The starting design is a nanobody modelled against a beta/gamma crystallin from Methylobacteriaceae.

Target: MTRSPFLMLLVLALASAGPAPVNAAEPFRRLPGRDLTARLPGMELTEDVHWTYGFERGGRQRSVSMGTIRTGAWRVRGDELCLDGGPDGARCFQVWAAGNAVDLRRDDGTLPDAGILHKPQSRR

Starting nanobody: QVQLQESGGGLVQAGSSLRLACAATGSIFSIYRQGWYRQAPGKQRGMVAIILNAGETFYADSVKGRFTISRDNAKNTVYLQMNSLKPEDTATYYCHAIISRAGGSPNNLHSYWGQGTQVTVSS

A model of the two together, with the target as the first chain:
């Protein structure tokens, strides 16, 4: 019996300039009230096109929607963010986050207000 | 730099189906949220559907049961399957995503929008 010669296959490693790798993102988690009190003051939440919620230190809330500016109040009640806001009505939200991606979710099955939490000067 | 490219829009008759696609390209470390919004002339841009990184989905009431958002992670592409189209679904449809361009801090997430694709549903 003769052994077949073993051919060493030379594998050329081609450096691929393909699309950048995509890594798993952390899941959204509900923020407790202590995190809302720590993270919201002085910040804005926006999806960059239609609306912004501004959370001023001291509890003043300034919102912009479709170019209309409204002023009201915000506060943390238990584990919820509550907005006391004129024509929009008083509403409380469960706040869910993954990094600075933030959703304001309601128990009534409506769509969340989904956006990015940032300092006002970085909104541009 | 990140780009979102929509495709699959067009003119169809009521009762037809369309499938929109949105491919994300560029410097992407991770994707946290993807979604579809729409805007008809003279109306506010409104959310249609979103899909989160863990696969959770949310839909506008007007499209529940007719539209399905899905994702192909191998292609960095989000889809909107639109069935039983109605004239009131006529709008420009925009892809949206929340993307991290770099690892480490999750505070480096940014919002990105596509250019829009027109969907017109005639009766």
């Amino acid at each position: 019996m003769t052994r077949s010669p073993f051919l060493m296959l030379l594998v050329l490693a081609l450096a691929s300039a393909g699309p950048a790798p995509v890594n798993a993102a952390e899941p959204f988690r509900r923020l407790p009230g202590r995190d809302l009190t720590a993270r919201l003051p002085g910040m804005e939440l926006t999806e960059d096109v239609h609306w912004t919620y501004g959370f001023e230190r001291g509890g003043r809330q300034r919102s912009v929607s479709m170019g209309t500016i409204r002023t009201g109040a915000w506060r943390v009640r238990g584990d919820e963010l509550c907005l006391d806001g004129g024509p929009d009505g008083a509403r409380c939200f469960q706040v869910w986050a993954a990094g600075n991606a933030v959703d304001l979710r309601r128990d009534d099955g409506t769509l969340p207000d989904a956006g990015i939490l940032h300092k006002p000067q970085s909104r541009r | 730099q990140v780009q979102l490219q929509e495709s699959g829009g067009g003119l169809v008759q009521a009762g037809s189906s369309l499938r929109l696609a949105c491919a994300a390209t560029g410097s992407i470390f991770s994707i946290y949220r993807q979604g579809w919004y729409r805007q008809a002339p003279g109306k506010q841009r409104g959310m249609v559907a979103i899909i989160l990184n863990a696969g959770e989905t949310f839909y506008a009431d007007s499209v529940k049961g007719r539209f399905t958002i899905s994702r192909d992670n191998a292609k960095n592409t989000v889809y909107l399957q639109m069935n039983s189209l109605k004239p009131e679904d006529t709008a420009t449809y925009y892809c949206h995503a929340i993307i991290s361009r770099a690892g480490g801090s999750p505070n480096n997430l940014h919002s990105y929008w596509g250019q829009g694709t027109q969907v017109t549903v005639s009766s």

Numbering is sequential along each chain, without an antibody scheme. CDR1 lies along the target's V22–E26 loop, and binder R33 forms a salt bridge with target D103. CDR2 meets target F28, R105 and P112, CDR3 covers target G99–A101 and I116, and the framework reaches target V49, H50, M66 and L111.

All structures and binding outcomes here are computational estimates, and none has been measured. Each variant is compared with the parent sequence, the best so far, and its mutations, all in the binder, carry forward only where stated.

## Positions 54 and 101

The first variant changes A to D at position 54 (CDR2) and R to L at position 101 (CDR3), where neither residue steadily touches the target. Predicted affinity holds level. The replacements make no steady contact either, which probably explains the tolerance.

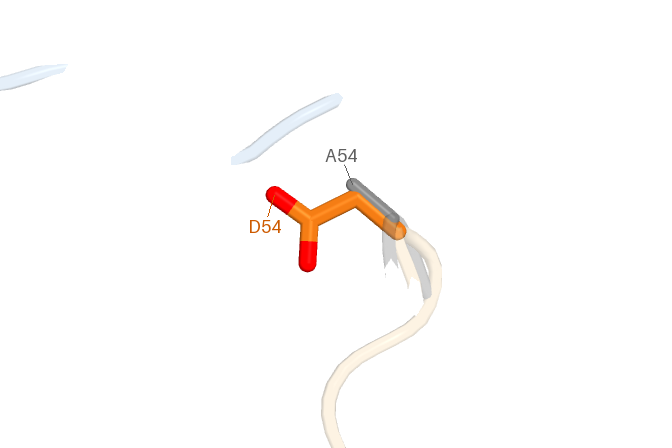
A to D at position 54, with no target residue near enough to draw; close-ups show old side chains gray, new ones orange and target residues blue. Throughout, dashed lines are the polar contacts of just the one model drawn; the text goes by what most predictions agree on, which may be fewer bonds.

## Positions 107 and 108

N becomes D at both positions 107 and 108, where each CDR3 asparagine grazes target N100. Predicted affinity falls, and no reliable pose emerges. Two adjacent negative charges may be unfavorable here, or one mutation alone may be responsible.

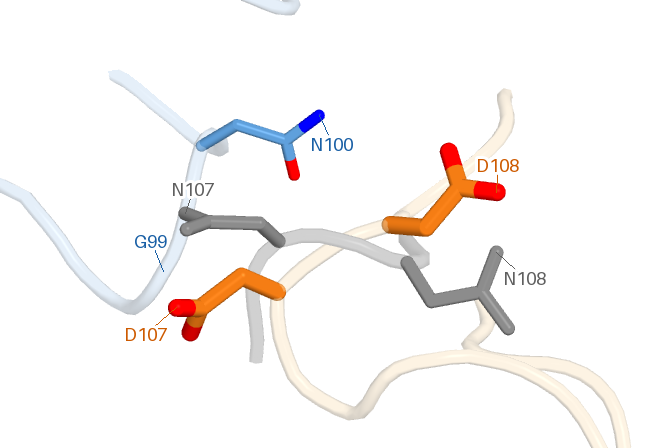
N to D at positions 107 and 108, beside target G99 and N100.

## Positions 32 and 109

Here we have Y to W at position 32 and L to S at position 109. The CDR1 tyrosine rests on target A25, E26 and A98, and the CDR3 leucine on target N100 and A101. Predicted affinity falls sharply, leaving the pose uncertain. Tryptophan may crowd its site, while serine gives up nonpolar surface.

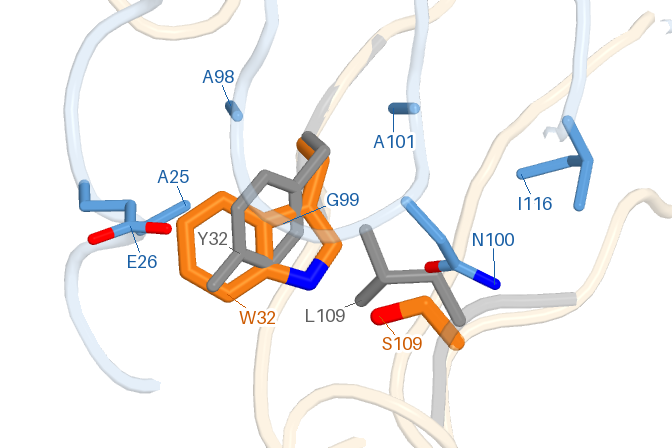
The mutations at 32 and 109, overlaid on the parent pose near target A25, E26, A98, N100 and A101.

## Positions 29 and 30

In CDR1, F goes to P at position 29 and S to A at position 30. F29 lies against target N23 and hydrogen-bonds to it through the backbone, while S30 touches target N23 and A25. Predicted affinity hardly moves. Proline only brushes target N23 and alanine keeps target A25, so those hydrogen bonds look dispensable.

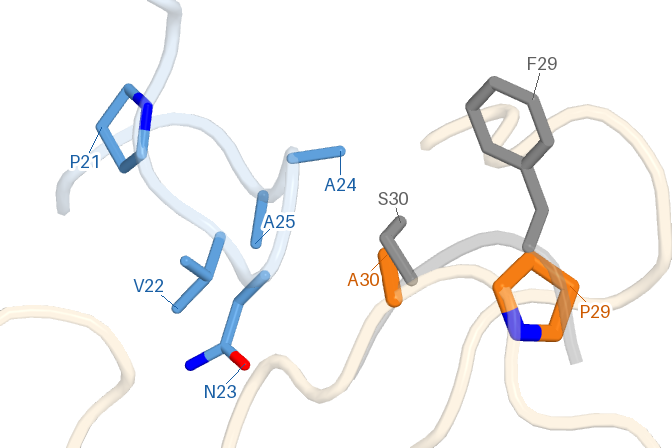
The mutations at 29 and 30, along target P21–A25.

## Positions 58 and 109

This variant pairs F to E at position 58, whose CDR2 ring lies against target R105 and P112, with L to T at position 109, over target N100 and A101. Predicted affinity falls steeply, with no dependable pose. Glutamate could in principle pair with the arginine, but both mutations sacrifice hydrophobic packing, the likely cost.

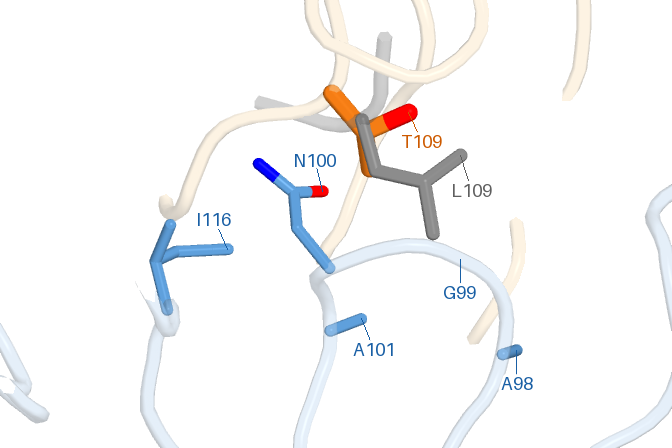
L to T at position 109, near target A98–A101 and I116.

## Positions 29 and 98

Next come F to R at position 29, the residue bonded to target N23, and I to V at position 98, a CDR3 contact with target I116. Predicted affinity rises, and this becomes the parent sequence. Arginine only skims target P21 and V22, valine still meets target I116, and binder P106 loses its contacts with target G99 and N100. These changes do not explain the gain.

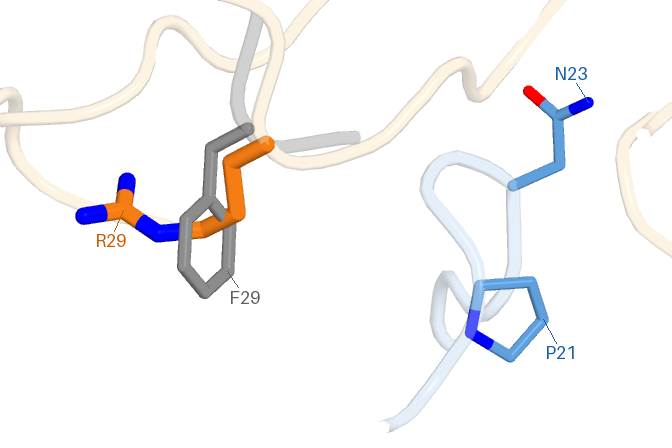
F to R at position 29, near target P21 and N23.

## Positions 30 and 33

S changes to M at position 30, beside target A25, and R to E at position 33, which pairs with target D103 and lies on target A114. Predicted affinity falls a long way, and the pose is unresolved. Placing a carboxylate opposite the aspartate is the obvious suspect, though methionine may contribute.

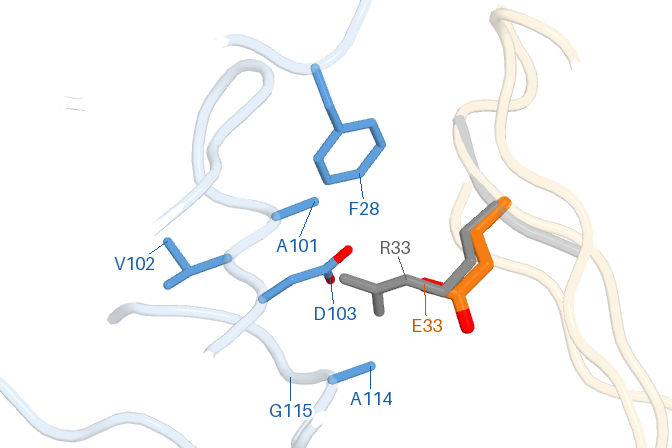
R to E at position 33, overlaid on the parent pose near target V102, D103, A114 and G115.

## Positions 30 and 107

The mutations are S to D at position 30, against target A25, and N to L at position 107, at the edge of target G99 and N100. There is a large fall in predicted affinity. Both replacements keep the same neighbors, so the contacts offer no explanation.

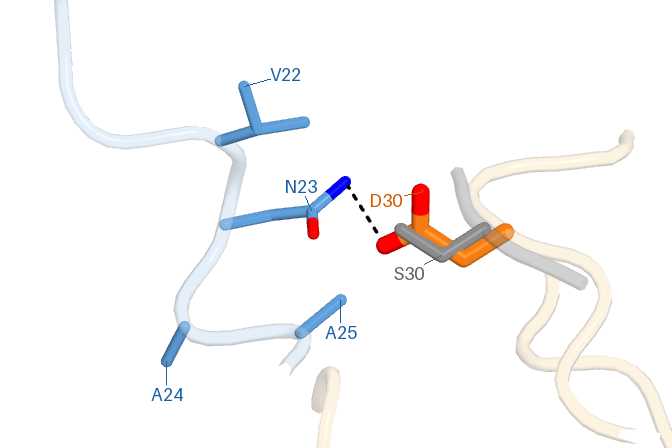
S to D at position 30, along target V22–A25.

## Positions 50 and 53

In CDR2, I becomes V at position 50 and N becomes M at position 53. I50 grazes target P112, while N53 touches target A25 and F28 and hydrogen-bonds to the target's E26 backbone. Predicted affinity falls heavily. Valine loses steady contact, methionine keeps only target A25, and framework hydrogen bonds to target H50 and G109 disappear, suggesting a wider loosening.

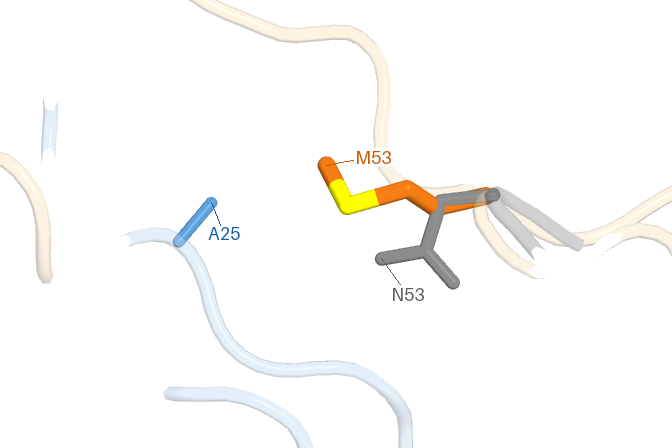
N to M at position 53, near target A25, with the old binder overlaid on the new pose.

## Positions 98 and 111

Within CDR3, V returns to I at position 98, on target I116, and S goes to Y at position 111, which skims target D48. The fall in predicted affinity is large. Yet isoleucine adds target A101, and tyrosine reaches target E47, G115 and I116. Two larger side chains may be crowding the same strand.

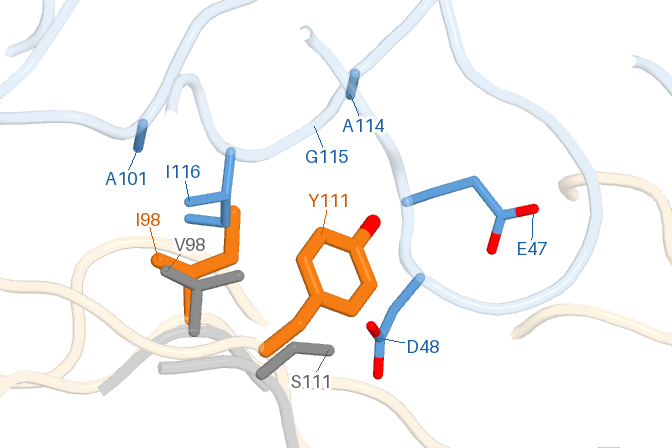
The mutations at 98 and 111, around target E47, D48, A101, G115 and I116.

## Positions 30 and 31

Now S becomes N at position 30, on target A25, and I becomes L at position 31, which touches target V22 and shares a backbone hydrogen bond with it. Predicted affinity is essentially unchanged. Asparagine keeps target A25 and leucine disengages, perhaps offset by a new backbone bond between binder N107 and target N100.

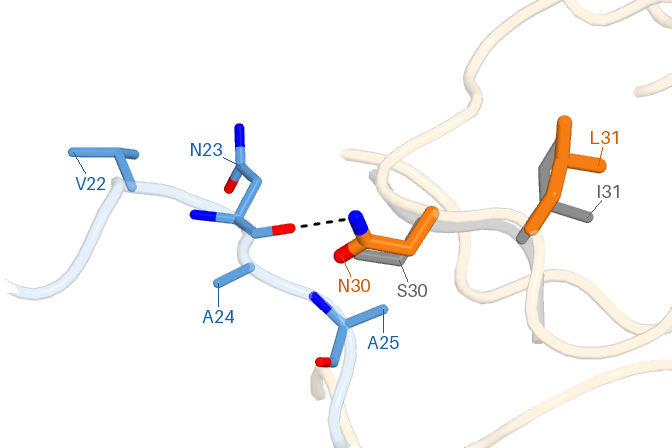
The mutations at 30 and 31, along target V22–A25.

## Positions 50 and 53 again

This variant takes I to L at position 50, just touching target P112, and N to L at position 53, which meets target A25, E26 and F28. Predicted affinity stays about the same. L50 settles onto target P112 and L53 onto target A25 and E26, so packing may compensate for the lost hydrogen bond.

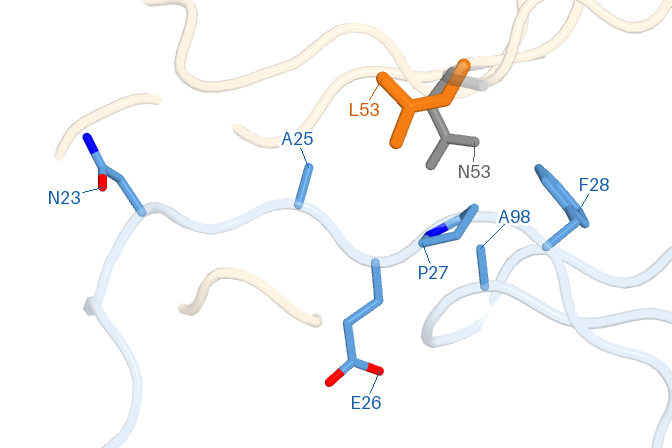
N to L at position 53, near target A25–F28 and A98.

## Positions 53 and 98

N goes to K at position 53, the partner of the target's E26 backbone, and V to F at position 98, against target I116. Predicted affinity falls markedly, and no convincing pose remains. The long lysine may fit its loop poorly, or the ring may be too bulky beside target I116.

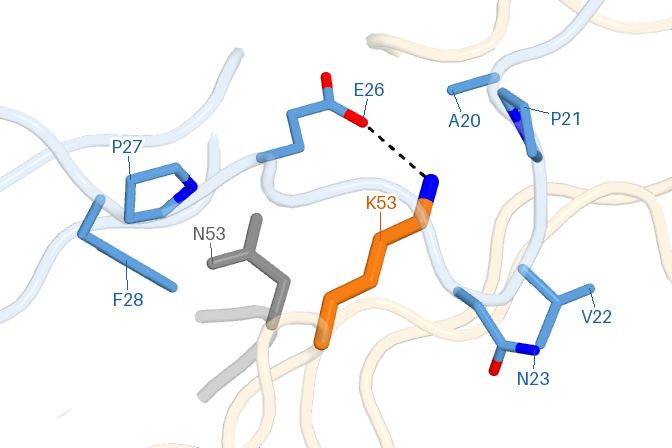
N to K at position 53, near target N23 and E26–F28.

## Positions 32 and 98

Y to G at position 32, which covers target A25 and A98, accompanies V to I at position 98, on target I116. Predicted affinity falls far below the parent's, with an uncertain pose. Removing the ring probably leaves a gap, though isoleucine may share the blame.

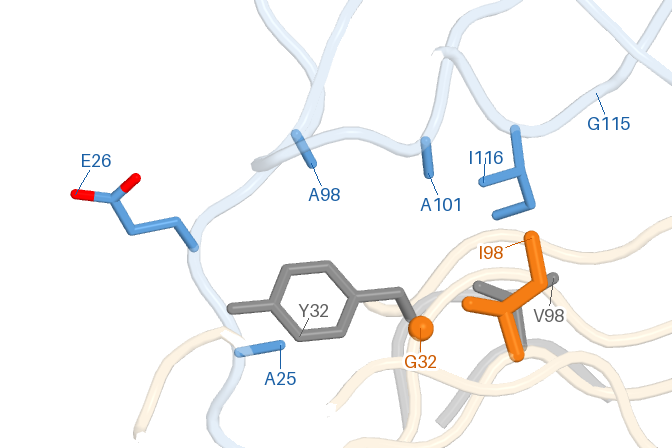
The mutations at 32 and 98, overlaid on the parent pose near target A25, A98 and I116.

## Positions 59 and 107

Y becomes L at position 59 (CDR2), and N becomes L at position 107. The old residues lightly touch target L111 and target G99–N100, respectively. Predicted affinity falls substantially. L59 still grazes target L111, and L107 lies against target G99. Both variants carrying L107 fare badly, hinting that this site prefers a polar residue.

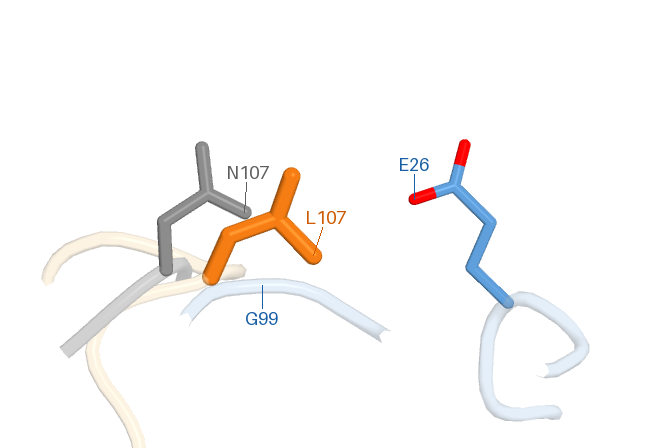
N to L at position 107, near target E26 and G99.

## Positions 32 and 109 again

Here Y changes to F at position 32, over target A25 and A98, and L to I at position 109, which touches target N100 and A101 and hydrogen-bonds to the former through its backbone. Predicted affinity falls sharply, without a trustworthy pose. The tyrosine hydroxyl or leucine's exact shape may matter, but the pair cannot tell us which.

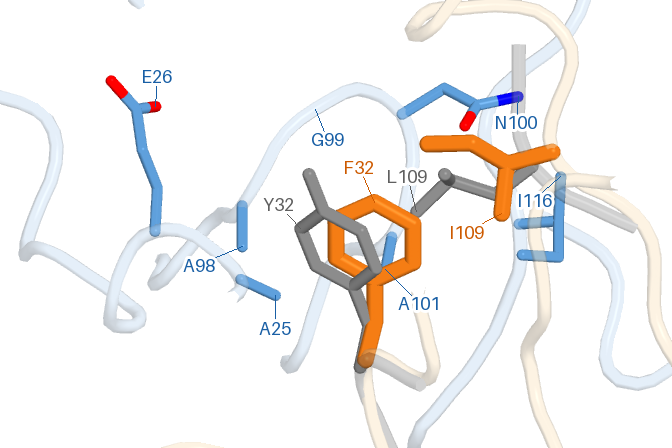
The mutations at 32 and 109, overlaid on the parent pose near target A25, A98, N100 and A101.

## Positions 100 and 107

In CDR3, S goes to Q at position 100, which has no steady contact, and N to D at position 107, which skims target G99 and N100. Predicted affinity rises, making this the parent sequence. Q100 stays clear, while binder D107 and P106 both make backbone hydrogen bonds to target N100, plausibly anchoring the loop. The earlier loss with D107 may therefore reflect D108 or the different parent.

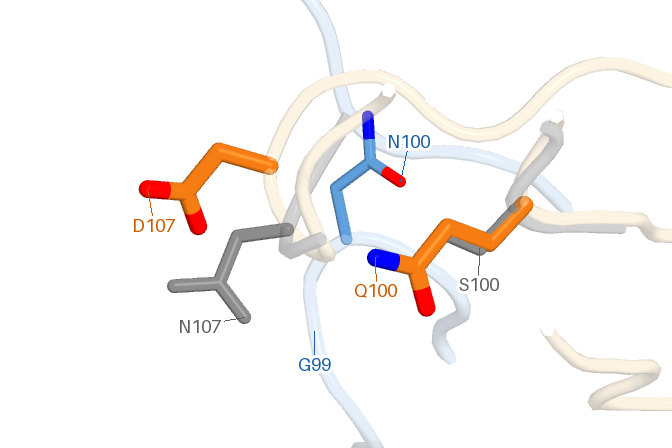
The mutations at 100 and 107, with target G99 and N100.

## Positions 30 and 98

S becomes G at position 30, beside target A25, and V becomes I at position 98, on target I116. Predicted affinity falls. Glycine scarcely reaches target A25 and isoleucine keeps target I116, but binder R33 loses its hydrogen bonds to the target's V102 and G115 backbone. A shift of that arginine could account for the loss.

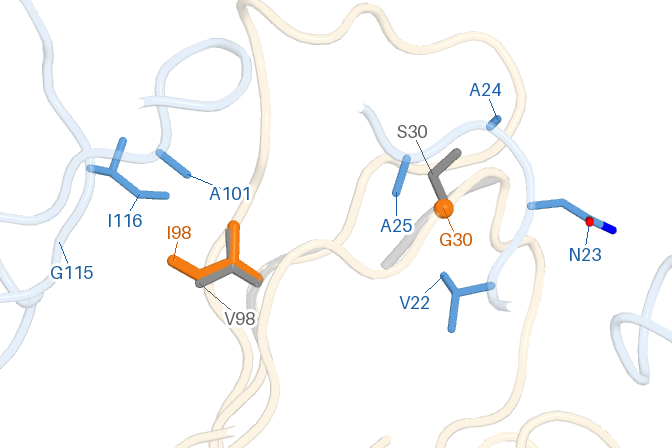
The mutations at 30 and 98, near target V22–A25, A101, G115 and I116.

## What this target wants

The best design carries R29, V98, Q100 and D107, and its predicted affinity is far above the start's, with a confidently modelled interface.

Final nanobody: QVQLQESGGGLVQAGSSLRLACAATGSIRSIYRQGWYRQAPGKQRGMVAIILNAGETFYADSVKGRFTISRDNAKNTVYLQMNSLKPEDTATYYCHAVIQRAGGSPDNLHSYWGQGTQVTVSS

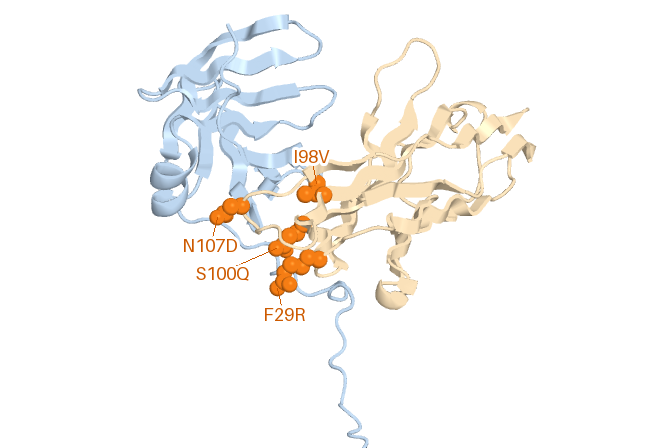
The final complex, with the target pale blue, the binder pale orange and changed side chains as orange spheres.

Mutations always came in pairs, so preferences at single positions are inferences. The predictions favor binder R33 opposite target D103, Y32 over target A25 and A98, F58 against target R105 and P112, and L109 on target N100 and A101. They also favor a compact valine at 98 against target I116, and a polar residue at 107, where the binder's backbone bonds to target N100.

Binder positions 29, 31, 54 and 101 look permissive. Position 30 accepts serine, alanine or asparagine, and 53 takes asparagine, or leucine alongside L50. The predictions argue against an acid at 33, paired acids at 107 and 108, leucine at 107, added bulk around target I116, and even conservative replacement of binder Y32 and L109 together.